A phenylalanine stood out at this site, exposed on a helix crowded with lysines and arginines. The target was a TIR domain-containing protein from Candidatus Curtissbacteria, and the binder was a small helical protein of 82 residues. Structures and outcomes alike were computed: a model's estimate of the interface, not a laboratory test, settled how each variant fared.

Target sequence: MDTKVFISYSFADKNKFRFFDKQLRRFLETTFGIDAYSFVFDFKKKTDNKTLMKLALEKIDESDLLLAELTYKSIGIGIEVGYAKAKGKRIIYMHRIGTELSTTTSGVCDIRIEYKDISDLLVQLKKVLKKQYVR

Starting binder sequence: QNAFASLRSLMQETGPKHLEEVYYAIADFKDRLSKEEYLEFLEEVLEEVEKEQEKNKDDEQLSEDLEDLKEFVEEMIEELRQ

Here is the predicted structure of the unmutated complex.
């Protein structure tokens, strides 16, 4: 009932996704009642890398679904996806049209969405989640 | 070049798609411009955001989205001036 979603972004490229993230989370809340967590944007505390990754993985532990935004390949997202897979979490791989696919990361994800823009992503994501999370 | 003209056109259209491209442009120009040129670019973005806020006062959601963009641009400007 209360699905929890973790959204992974490239830290180096996060500023490209500020509006994307707001729109995605608004969509998830209004359409499915899902309050998603976007660690790159929501975590405000300065800390060392070990603690940072530990807290990110703990948030994934609390989640049922991971959305990985992989327009830009990222070791950090790869680690998060690998962890989520090992923990039996459902994983959706999302990337902008015309961008290279990560063979290893896409190979462990359950669903892949190639999107033109945020509006196109939301249309496709609605169909995927409607089959799973909406009555 | 026509970078500012393209941005102005994008800012004048309403909708989630065009603001997404604005954030991409802001990130991309950081690598393409000198510090002084980029600061000037951000000041122009700020001016266009304020114009769009005035034009769209009655659209509550767009007004909120434009305020978020304004705050982001202001943070970028402040960071560069340090």
């Amino acid at each position: 009932m209360d699905t929890k979603v973790f959204i992974s972004y490239s830290f180096a490229d996060k500023n490209k996704f500020r509006f994307f993230d707001k729109q995605l989370r608004r969509f998830l809340e209004t359409t499915f009642g899902i309050d998603a967590y976007s660690f790159v944007f929501d975590f405000k505390k300065k800390t060392d890398n070990k603690t940072l990754m530990k807290l990110a993985l703990e948030k994934i532990d609390e989640s049922d679904l991971l959305l990985a935004e992989l327009t830009y390949k990222s070791i950090g997202i790869g680690i998060e996806v690998g962890y989520a897979k090992a923990k039996g979490k459902r994983i959706i791989y999302m990337h902008r049209i015309g961008t290279e696919l990560s063979t290893t990361t896409s190979g462990v994800c359950d669903i892949r969405i190639e999107y033109k823009d945020i509006s196109d992503l939301l249309v496709q994501l609605k169909k995927v989640l409607k089959k799973q999370y909406v009555r | 070049q026509n970078a500012f003209a393209s941005l102005r056109s994008l800012m004048q259209e309403t909708g989630p798609k065009h603001l997404e491209e604005v954030y991409y442009a802001i990130a991309d120009f950081k690598d393409r411009l000198s510090k002084e040129e980029y600061l000037e670019f951000l000041e122009e973005v700020l001016e266009e955001v304020e114009k769009e806020q005035e034009k769209n006062k009655d659209d509550e959601q767009l007004s909120e989205d434009l305020e978020d963009l304004k705050e982001f641009v202001e943070e970028m400007i402040e960071e560069l001036r340090q």

That phenylalanine was the target's Phe19. In the starting model, Pro16, Leu19 and Tyr23 on the binder's helix 2 and Asp65 on its helix 4 packed against it. Around them lay a ring of charge pairs: binder Glu21 with target Arg96, Asp28 with Lys16, Glu64 and Asp68 with Lys22, and Asp65 with Arg26. Binder Tyr24 lay on target Lys16, Tyr72 and Arg96, and Phe72 on Asn15 and Arg18. At the edge, the side chain of binder Glu20 hydrogen-bonded to the backbone of target Ile118, and Lys17 touched Asp117. This design was the first reference; a variant replaced it only if computed binding went up.

### Variant 1: helix 2 and Glu64

The first variant combined K17P + E20F + Y24T + E64K. Computed binding went down sharply, and the reference stayed. The model could not place this variant dependably, so its new contacts are unknown. At stake were Lys17's contact with target Asp117, Glu20's hydrogen bond to Ile118, Tyr24's broad packing and Glu64's salt bridge with Lys22. E64K probably hurt by setting a positive charge beside a target lysine, though its share cannot be separated.

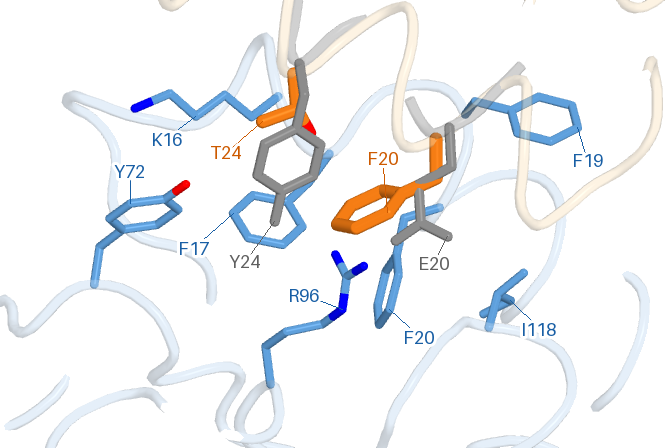
Close-up of E20F and Y24T near target Lys16, Tyr72, Arg96 and Ile118, with the old side chains gray, the new ones orange and the target's residues blue. Only one of the repeated predictions is pictured each time, with dashes for its possible hydrogen bonds; the description keeps to bonds found in a majority of the models.

### Variant 2: three conservative swaps

Here the mutations were E20Q + D28E + F72L, all close in size to the originals. Computed binding nevertheless dropped by a large margin, and none of the three was kept. In the reference, Glu20 held the Ile118 backbone, Asp28 paired with target Lys16, and Phe72 packed on Asn15 and Arg18. No trustworthy arrangement emerged for the replacements. D28E even preserved the negative charge, so the contacts alone do not explain the size of the loss.

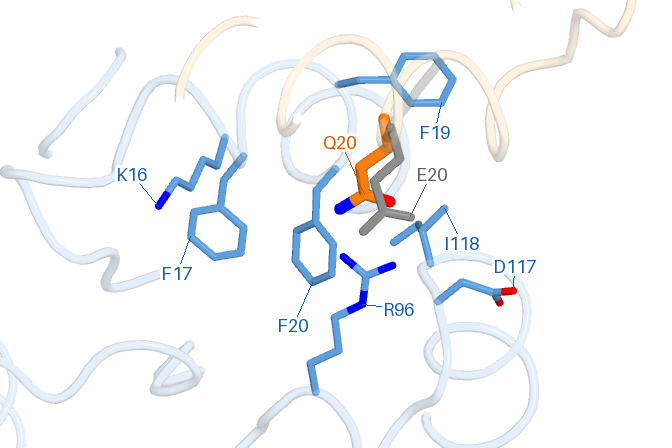
Close-up of E20Q, laid onto the earlier design's pose, near target Phe19, Asp117 and Ile118.

### Variant 3: charge and bulk on both helices

This variant carried K17L + D28K + E64D + F72W. Its computed binding was far below the reference, which remained in place. Asp28 had faced target Lys16, so D28K probably introduced repulsion where there had been attraction. Lys17 had touched target Asp117, Glu64 had bridged to Lys22, and Phe72 had covered Asn15 and Arg18. The fate of those contacts was unclear, because the variant's predicted placement was unreliable.

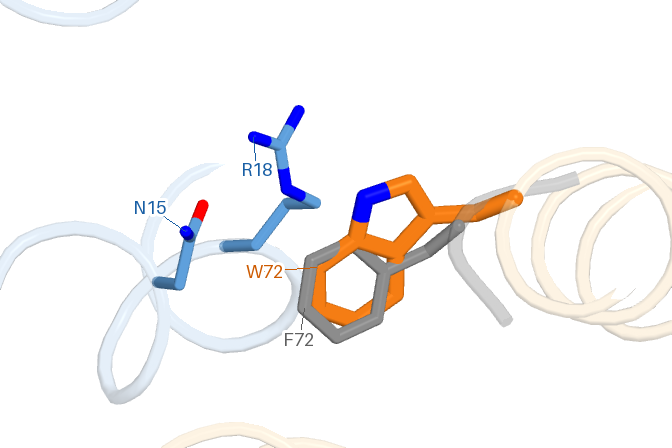
Close-up of F72W beside target Asn15 and Arg18.

### Variant 4: around Phe19 and Arg26

P16I + Q61T + D65N came next. Computed binding was essentially unchanged, and the reference was retained. Ile16 made only a marginal contact with target Phe19, and Thr61 hardly reached Arg26, which Gln61 had packed against. Asn65 still lay on Phe19 but, being neutral, gave up the salt bridge with Arg26. Binder Glu64 formed a salt bridge with that same arginine, and Tyr24 gained packing on target Phe17. These gains may have offset the losses.

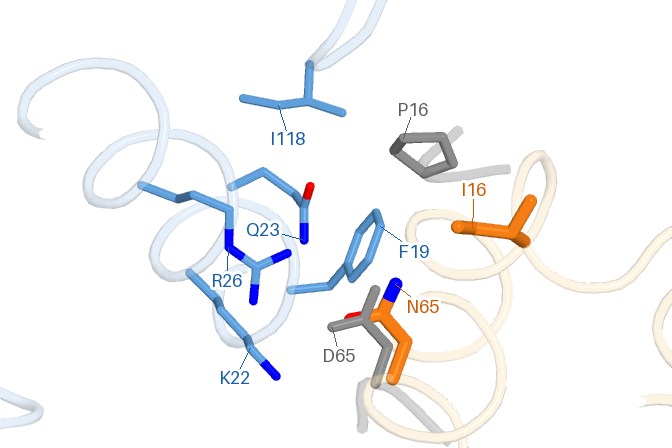
Close-up of P16I and D65N near target Phe19, Gln23, Arg26 and Ile118.

### Variant 5: Leu19, Glu20 and Asp65

The mutations were L19P + E20K + D65L, and computed binding fell steeply. The reference was unchanged. Leu19 had packed on target Phe19, Glu20 had held Ile118, and Asp65 had both touched Phe19 and paired with Arg26. No firm binding pose was predicted afterwards. Proline fits poorly within a helix, so L19P may have disturbed helix 2 itself, but the other two mutations could have contributed as much.

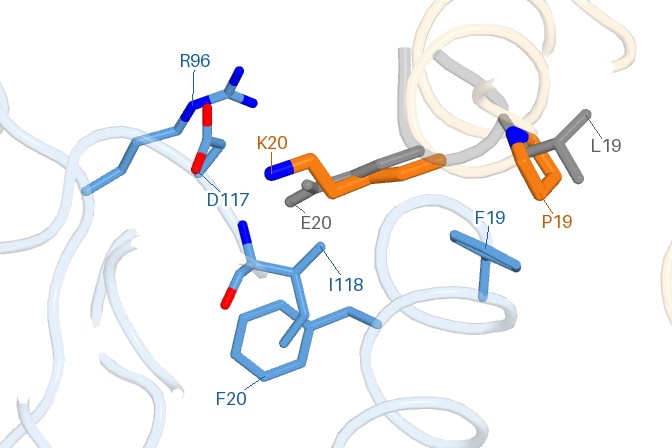
Close-up of L19P and E20K, laid onto the earlier design's pose, near target Phe19, Asp117 and Ile118.

### Variant 6: the paired tyrosines

Y23E + Y24R + A27V + D65L gave a large decrease in computed binding, so nothing was carried forward. Tyr23 had packed on target Lys16, Arg18 and Phe19, while Tyr24 had covered Lys16, Tyr72 and Arg96. Ala27 had touched Lys16, and Asp65 had bridged to Arg26. Y24R probably placed positive charge against a lysine and an arginine. With the new pose uncertain, the variant could not show whether A27V helped or harmed.

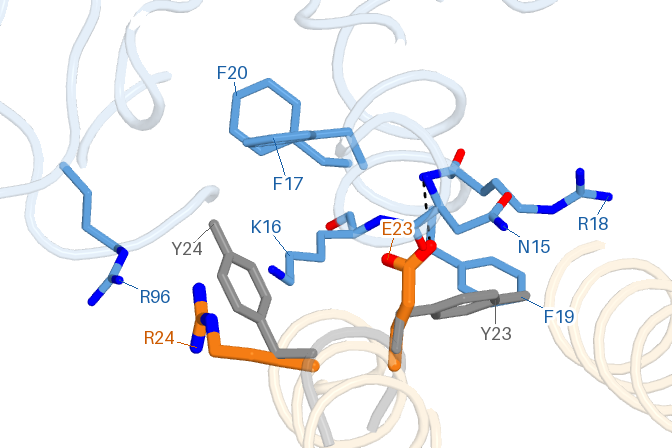
Close-up of Y23E and Y24R near target Lys16, Arg18, Phe19 and Arg96.

### Variant 7: Glu21 and its neighbors

This variant joined L19M + E21R + Y23S + D65L. Computed binding went far down, leaving the reference as it was. Glu21 had formed a salt bridge with target Arg96, and E21R likely turned that attraction into repulsion. Leu19 and Tyr23 had both packed on Phe19, and Asp65 had paired with Arg26. The model settled on no convincing interface, so the cost of each mutation remained unresolved.

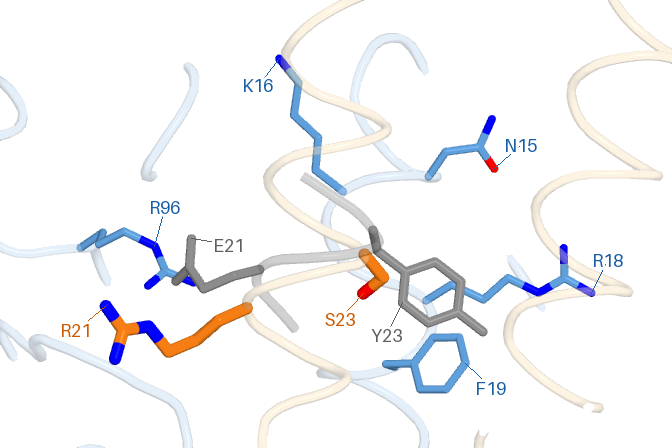
Close-up of E21R and Y23S near target Arg18, Phe19 and Arg96.

### Variant 8: four positions on helix 2

L19N + E20Q + Y23V + Y24N altered one face of a single helix. Computed binding collapsed relative to the reference, which was kept. Before the change, Leu19 and Tyr23 had packed on target Phe19, Glu20 had held the Ile118 backbone, and Tyr24 had spread over Lys16, Tyr72 and Arg96. Together the mutations removed both aromatic rings, which probably stripped cover from this patch. The predicted position of the new side chains was not reliable.

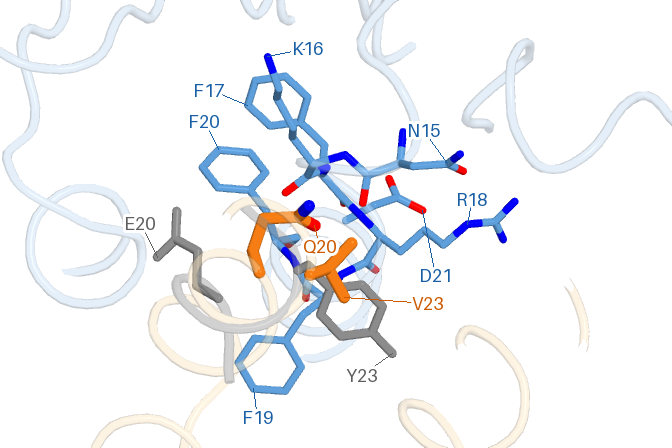
Close-up of E20Q and Y23V, laid onto the earlier design's pose, near target Lys16, Arg18 and Phe19.

### Variant 9: added branched side chains

The next variant carried M11L + P16I + A27V + K70I. Computed binding went up clearly, so all four mutations passed into a new reference. Ile16 packed on target Phe19, Gln23 and Ile118, where Pro16 had reached only Phe19. Val27 kept Ala27's contact with Lys16 and added Asn15. The larger nonpolar side chains probably filled space better at these two positions. Residues 11 and 70 had no steady target contact before or after, so any contribution from them was not visible at the interface.

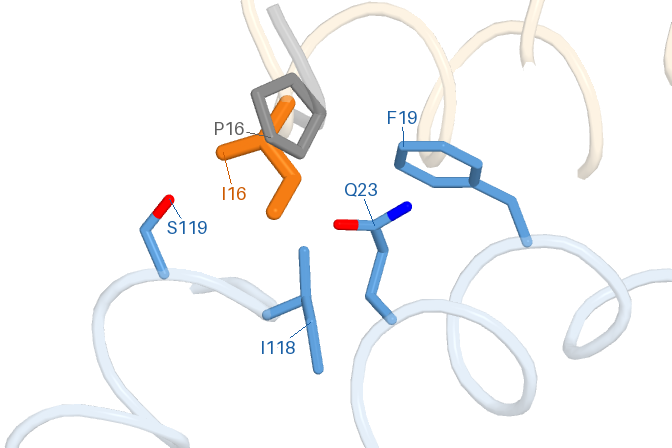
Close-up of P16I near target Phe19, Gln23, Ile118 and Ser119.

### Variant 10: Lys17 at the edge

F4V + K17A + L66Y was built on that new reference. Computed binding rose plainly again, and the three mutations were carried forward. Lys17 had touched target Asp117 but also sat close to the like-charged Lys116. Ala17 still packed on Asp117, and removing the positive charge may have eased that repulsion. Residues 4 and 66 made no steady target contact in either model. The gain came despite losses elsewhere: Ile16 no longer packed on Gln23, and Glu64 lost its salt bridge with Lys22.

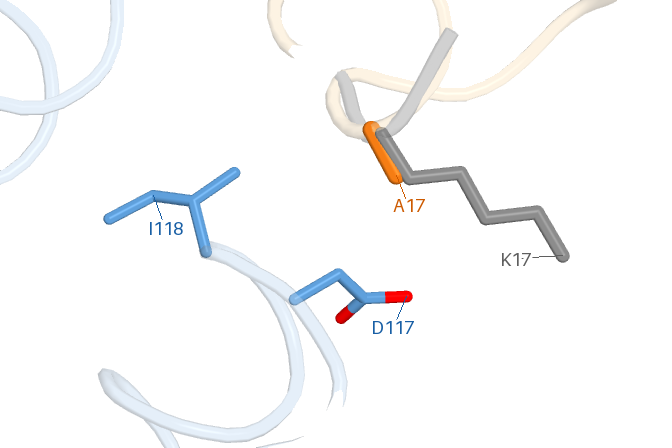
Close-up of K17A near target Asp117 and Ile118.

### Variant 11: a hydroxyl removed, a hydroxyl added

This variant combined L19R + Y23F + F72Y, and computed binding went down by a wide margin. The reference held. Leu19 and Tyr23 had packed on target Phe19, Tyr23 also on Arg18, and Phe72 on Asn15 and Arg18. L19R replaced a nonpolar side chain with a charged one facing Phe19, a likely burden. Y23F and F72Y were much gentler changes, but without a dependable pose their effects could not be judged.

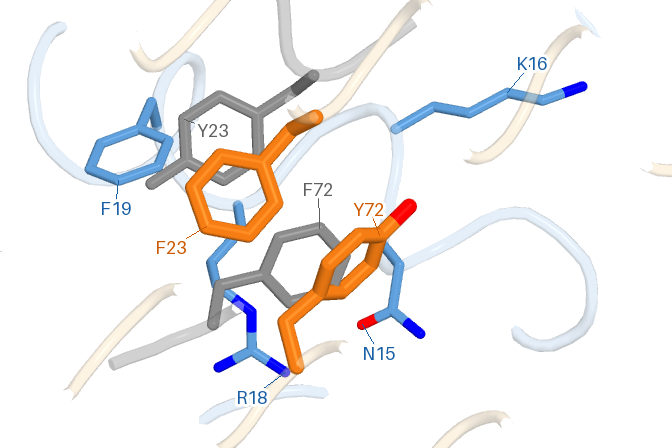
Close-up of Y23F and F72Y near target Asn15, Arg18 and Phe19.

### Variant 12: two acids and Phe72

With D28F + D68E + F72Y, computed binding was again far lower, and none of the mutations was adopted. Asp28 had paired with target Lys16, so D28F gave up a charge that probably mattered there. Asp68 had both packed on and bridged to Lys22; D68E kept its charge but lengthened the side chain. Phe72 had rested on Asn15 and Arg18. The variant's own contacts could not be read with confidence.

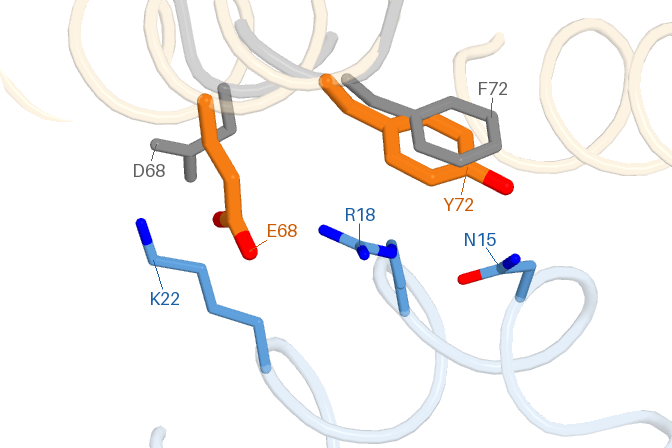
Close-up of D68E and F72Y, laid onto the earlier design's pose, near target Asn15, Arg18 and Lys22.

### Variant 13: Glu75 joins the changes

L19R + E20H + Q61N + E75R brought a severe loss of computed binding, and the reference remained. Glu75, low on helix 4, had formed a salt bridge with target Arg18 in the reference; E75R probably made that pairing repulsive. Leu19 had packed on Phe19, Glu20 had held Ile118, and Gln61 had lain against Arg26. The model offered no secure placement from which to divide the blame.

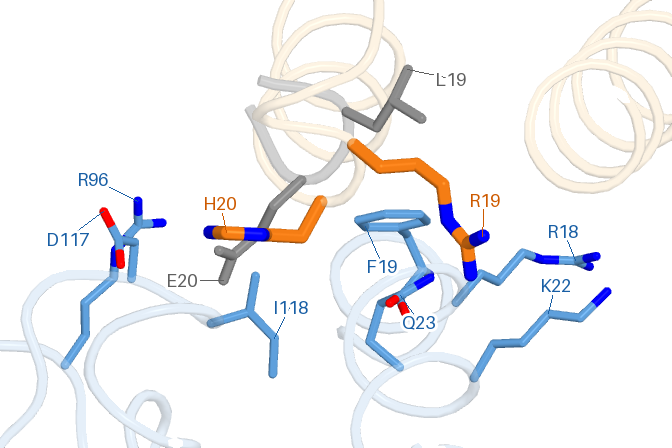
Close-up of L19R and E20H, laid onto the earlier design's pose, near target Phe19, Arg96, Asp117 and Ile118.

### Variant 14: a larger ring at position 23

The mutations Y23W + E64K + D68N sent computed binding sharply down, so the reference was not replaced. Tyr23 had packed on target Arg18 and Phe19. Glu64 by now made only slight contact with Arg26, while Asp68 packed on and bridged to Lys22. D68N removed the charge that sustained that bridge, a plausible part of the loss. Trp23 stayed aromatic, but its new surroundings were not modelled dependably.

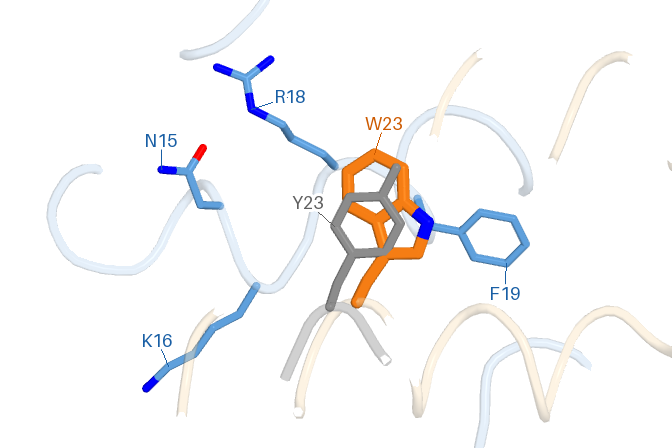
Close-up of Y23W near target Lys16, Arg18 and Phe19.

### Variant 15: Tyr23, Glu64 and Phe72

Y23K + E64A + F72L followed, and computed binding was much poorer than the reference, which stood. Tyr23 had packed on target Phe19 and Arg18; Y23K probably exchanged that cover for repulsion from the arginine. Glu64 had little contact to lose, and Phe72 had packed on Asn15 and Arg18. No steady interface was predicted for the variant, so F72L could not be assessed separately.

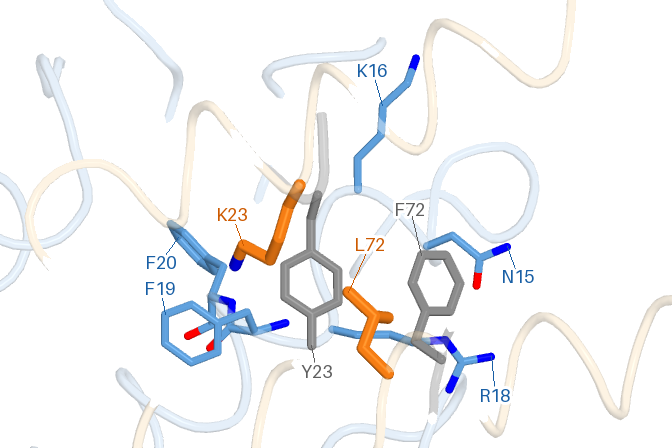
Close-up of Y23K and F72L near target Asn15, Arg18 and Phe19.

### Variant 16: returning proline to position 16

This variant carried I16P + L19F + E20A + Q61I. Computed binding fell heavily, and the reference was kept, but this time the new contacts could be read. Pro16 made only faint contact with target Phe19 and Gln23, where Ile16 had packed on Phe19, Ile118 and Ser119. Phe19 of the binder still packed on Phe19 of the target. Ala20 touched target Phe20 but could not replace Glu20's side-chain hydrogen bond to Ile118, a probable cost. Ile61 lost Gln61's contact with Arg26. Elsewhere, Asp65 gained a salt bridge with Lys22, while Asp28 lost its bridge to Lys16 and Asp68 its packing on Lys22.

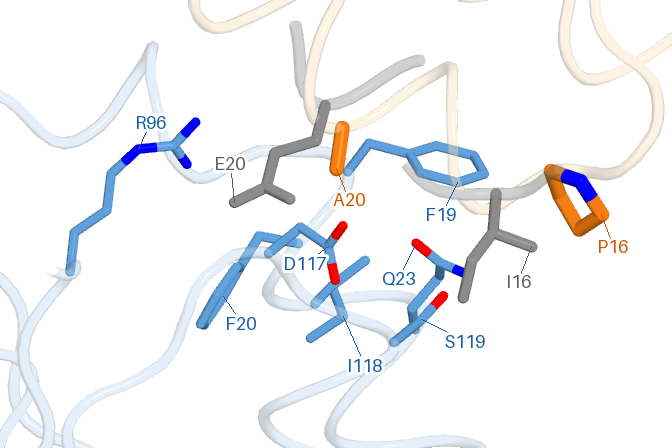
Close-up of I16P and E20A near target Phe19, Phe20, Gln23 and Ile118.

### Variant 17: Tyr23 with two acids

Y23F + D28F + D68E produced another large fall in computed binding, with no change of reference. Tyr23 had packed on target Arg18 and Phe19, Asp28 had bridged to Lys16, and Asp68 had bridged to Lys22. Losing the negative charge at position 28 was the clearest chemical mismatch, since it had faced a lysine. The predicted pose was too uncertain to show what Y23F or D68E did.

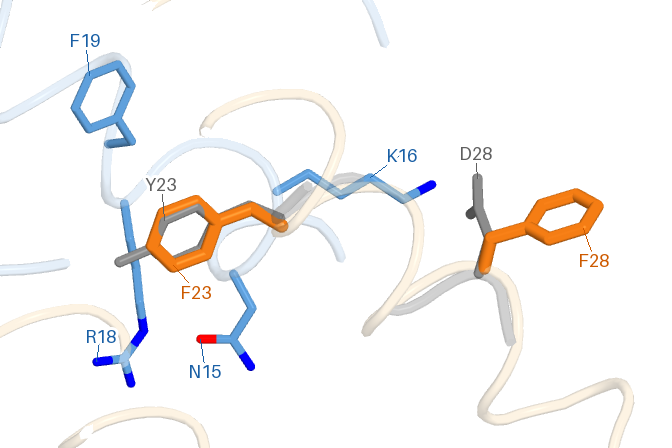
Close-up of Y23F and D28F, laid onto the earlier design's pose, near target Lys16, Arg18 and Phe19.

### Variant 18: Val27 enlarged

E20I + Y23K + V27Y + E75D was tried next, and computed binding went down steeply. The reference survived intact. Val27 had packed on target Asn15 and Lys16, and V27Y may have been too bulky for that spot. Glu20 had held Ile118, Tyr23 had covered Arg18 and Phe19, and Glu75 had bridged to Arg18. E75D kept the charge on a shorter side chain. With no reliable pose, the four effects stayed entangled.

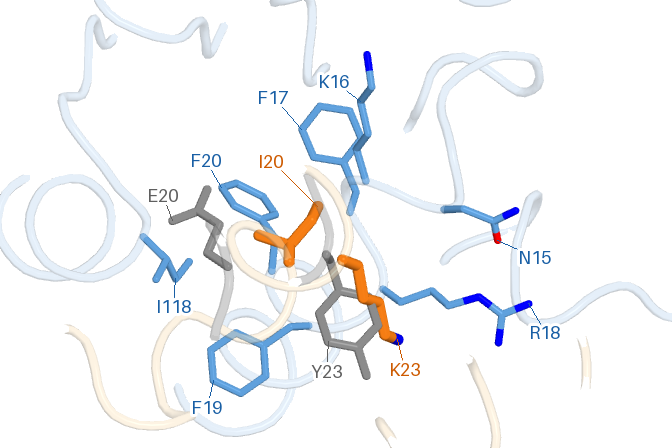
Close-up of E20I and Y23K, laid onto the earlier design's pose, near target Arg18, Phe19 and Ile118.

### Variant 19: Tyr24 with a readable pose

The mutations were Y24I + D31E + F72L. Computed binding dropped far below the reference, and none was carried forward. Tyr24 had packed on target Lys16, Tyr72 and Arg96 and hydrogen-bonded to Arg96; Ile24 kept only Lys16. The loss of an aromatic, hydrogen-bonding side chain probably weighed here. Leu72 still packed on Asn15 and Arg18, and residue 31 had no steady contact in either model. Asp65 gained a salt bridge with Lys22, while Glu75 lost its bridge to Arg18.

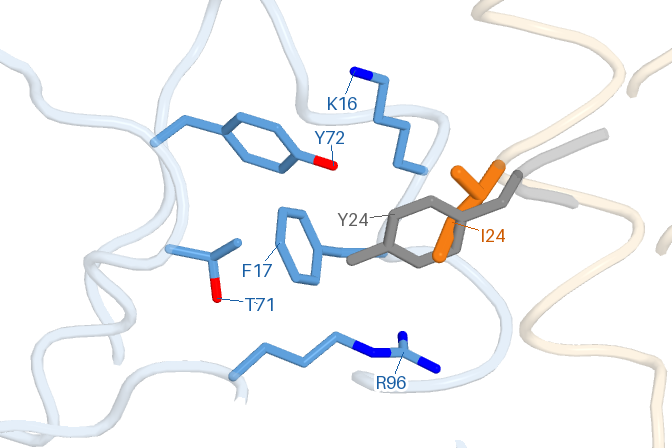
Close-up of Y24I near target Lys16, Tyr72 and Arg96.

### The final design

The best design was the reference set by variant 10. It carried M11L + P16I + A27V + K70I and F4V + K17A + L66Y, and its computed binding was better than that of the starting design.

Final binder sequence: QNAVASLRSLLQETGIAHLEEVYYAIVDFKDRLSKEEYLEFLEEVLEEVEKEQEKNKDDEQLSEDYEDLIEFVEEMIEELRQ

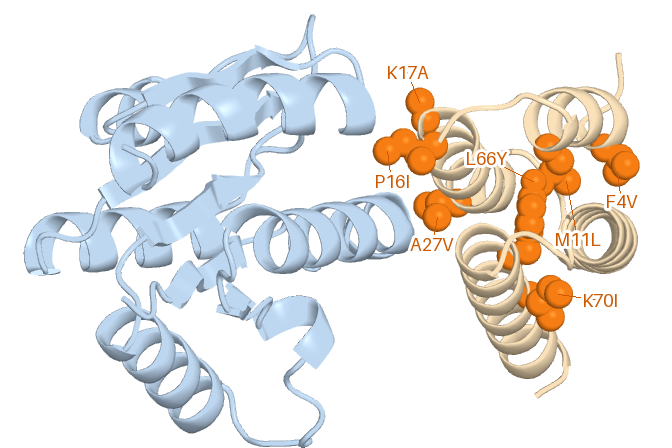
The whole final complex, with the target pale blue, the binder pale orange and the side chains that differ from the start shown as orange spheres.

### What this target wants from a binder

The predictions favored a nonpolar and aromatic center on helix 2, set against target Phe19 and edged with acids. Leu19 and Tyr23 formed that center, and every variant that changed either one lost heavily, even with aromatic replacements. Tyr24 also seemed worth keeping, for its reach across Lys16, Tyr72 and Arg96. Isoleucine at position 16 and valine at position 27 arrived together in a variant that gained, although P16I in other company had changed nothing overall.

The target's lysines and arginines favored negative partners: Glu21 for Arg96, Asp28 for Lys16, Asp68 for Lys22 and Glu75 for Arg18. Glu20 was best left alone for its hold on the Ile118 backbone. Position 65 looked more tolerant, since D65N was part of a variant that held level, whereas D65L appeared only in steep losses. Glu64 made little contact in the final model, yet every variant that changed it fell. Phe72 is a cautious keep: leucine preserved its contacts in one model, but no variant with a change there held up. At the edge near Lys116, small, neutral Ala17 looked preferable to lysine, while proline and leucine appeared only in losing combinations.

The predictions advise against positive charge facing the basic helix or Arg96, proline within helix 2, and the loss of Glu20's side-chain hydrogen bond. Most mutations were tested in groups, so these preferences belong to positions more securely than to any single substitution. Changing one residue at a time would be the clearest way to separate them.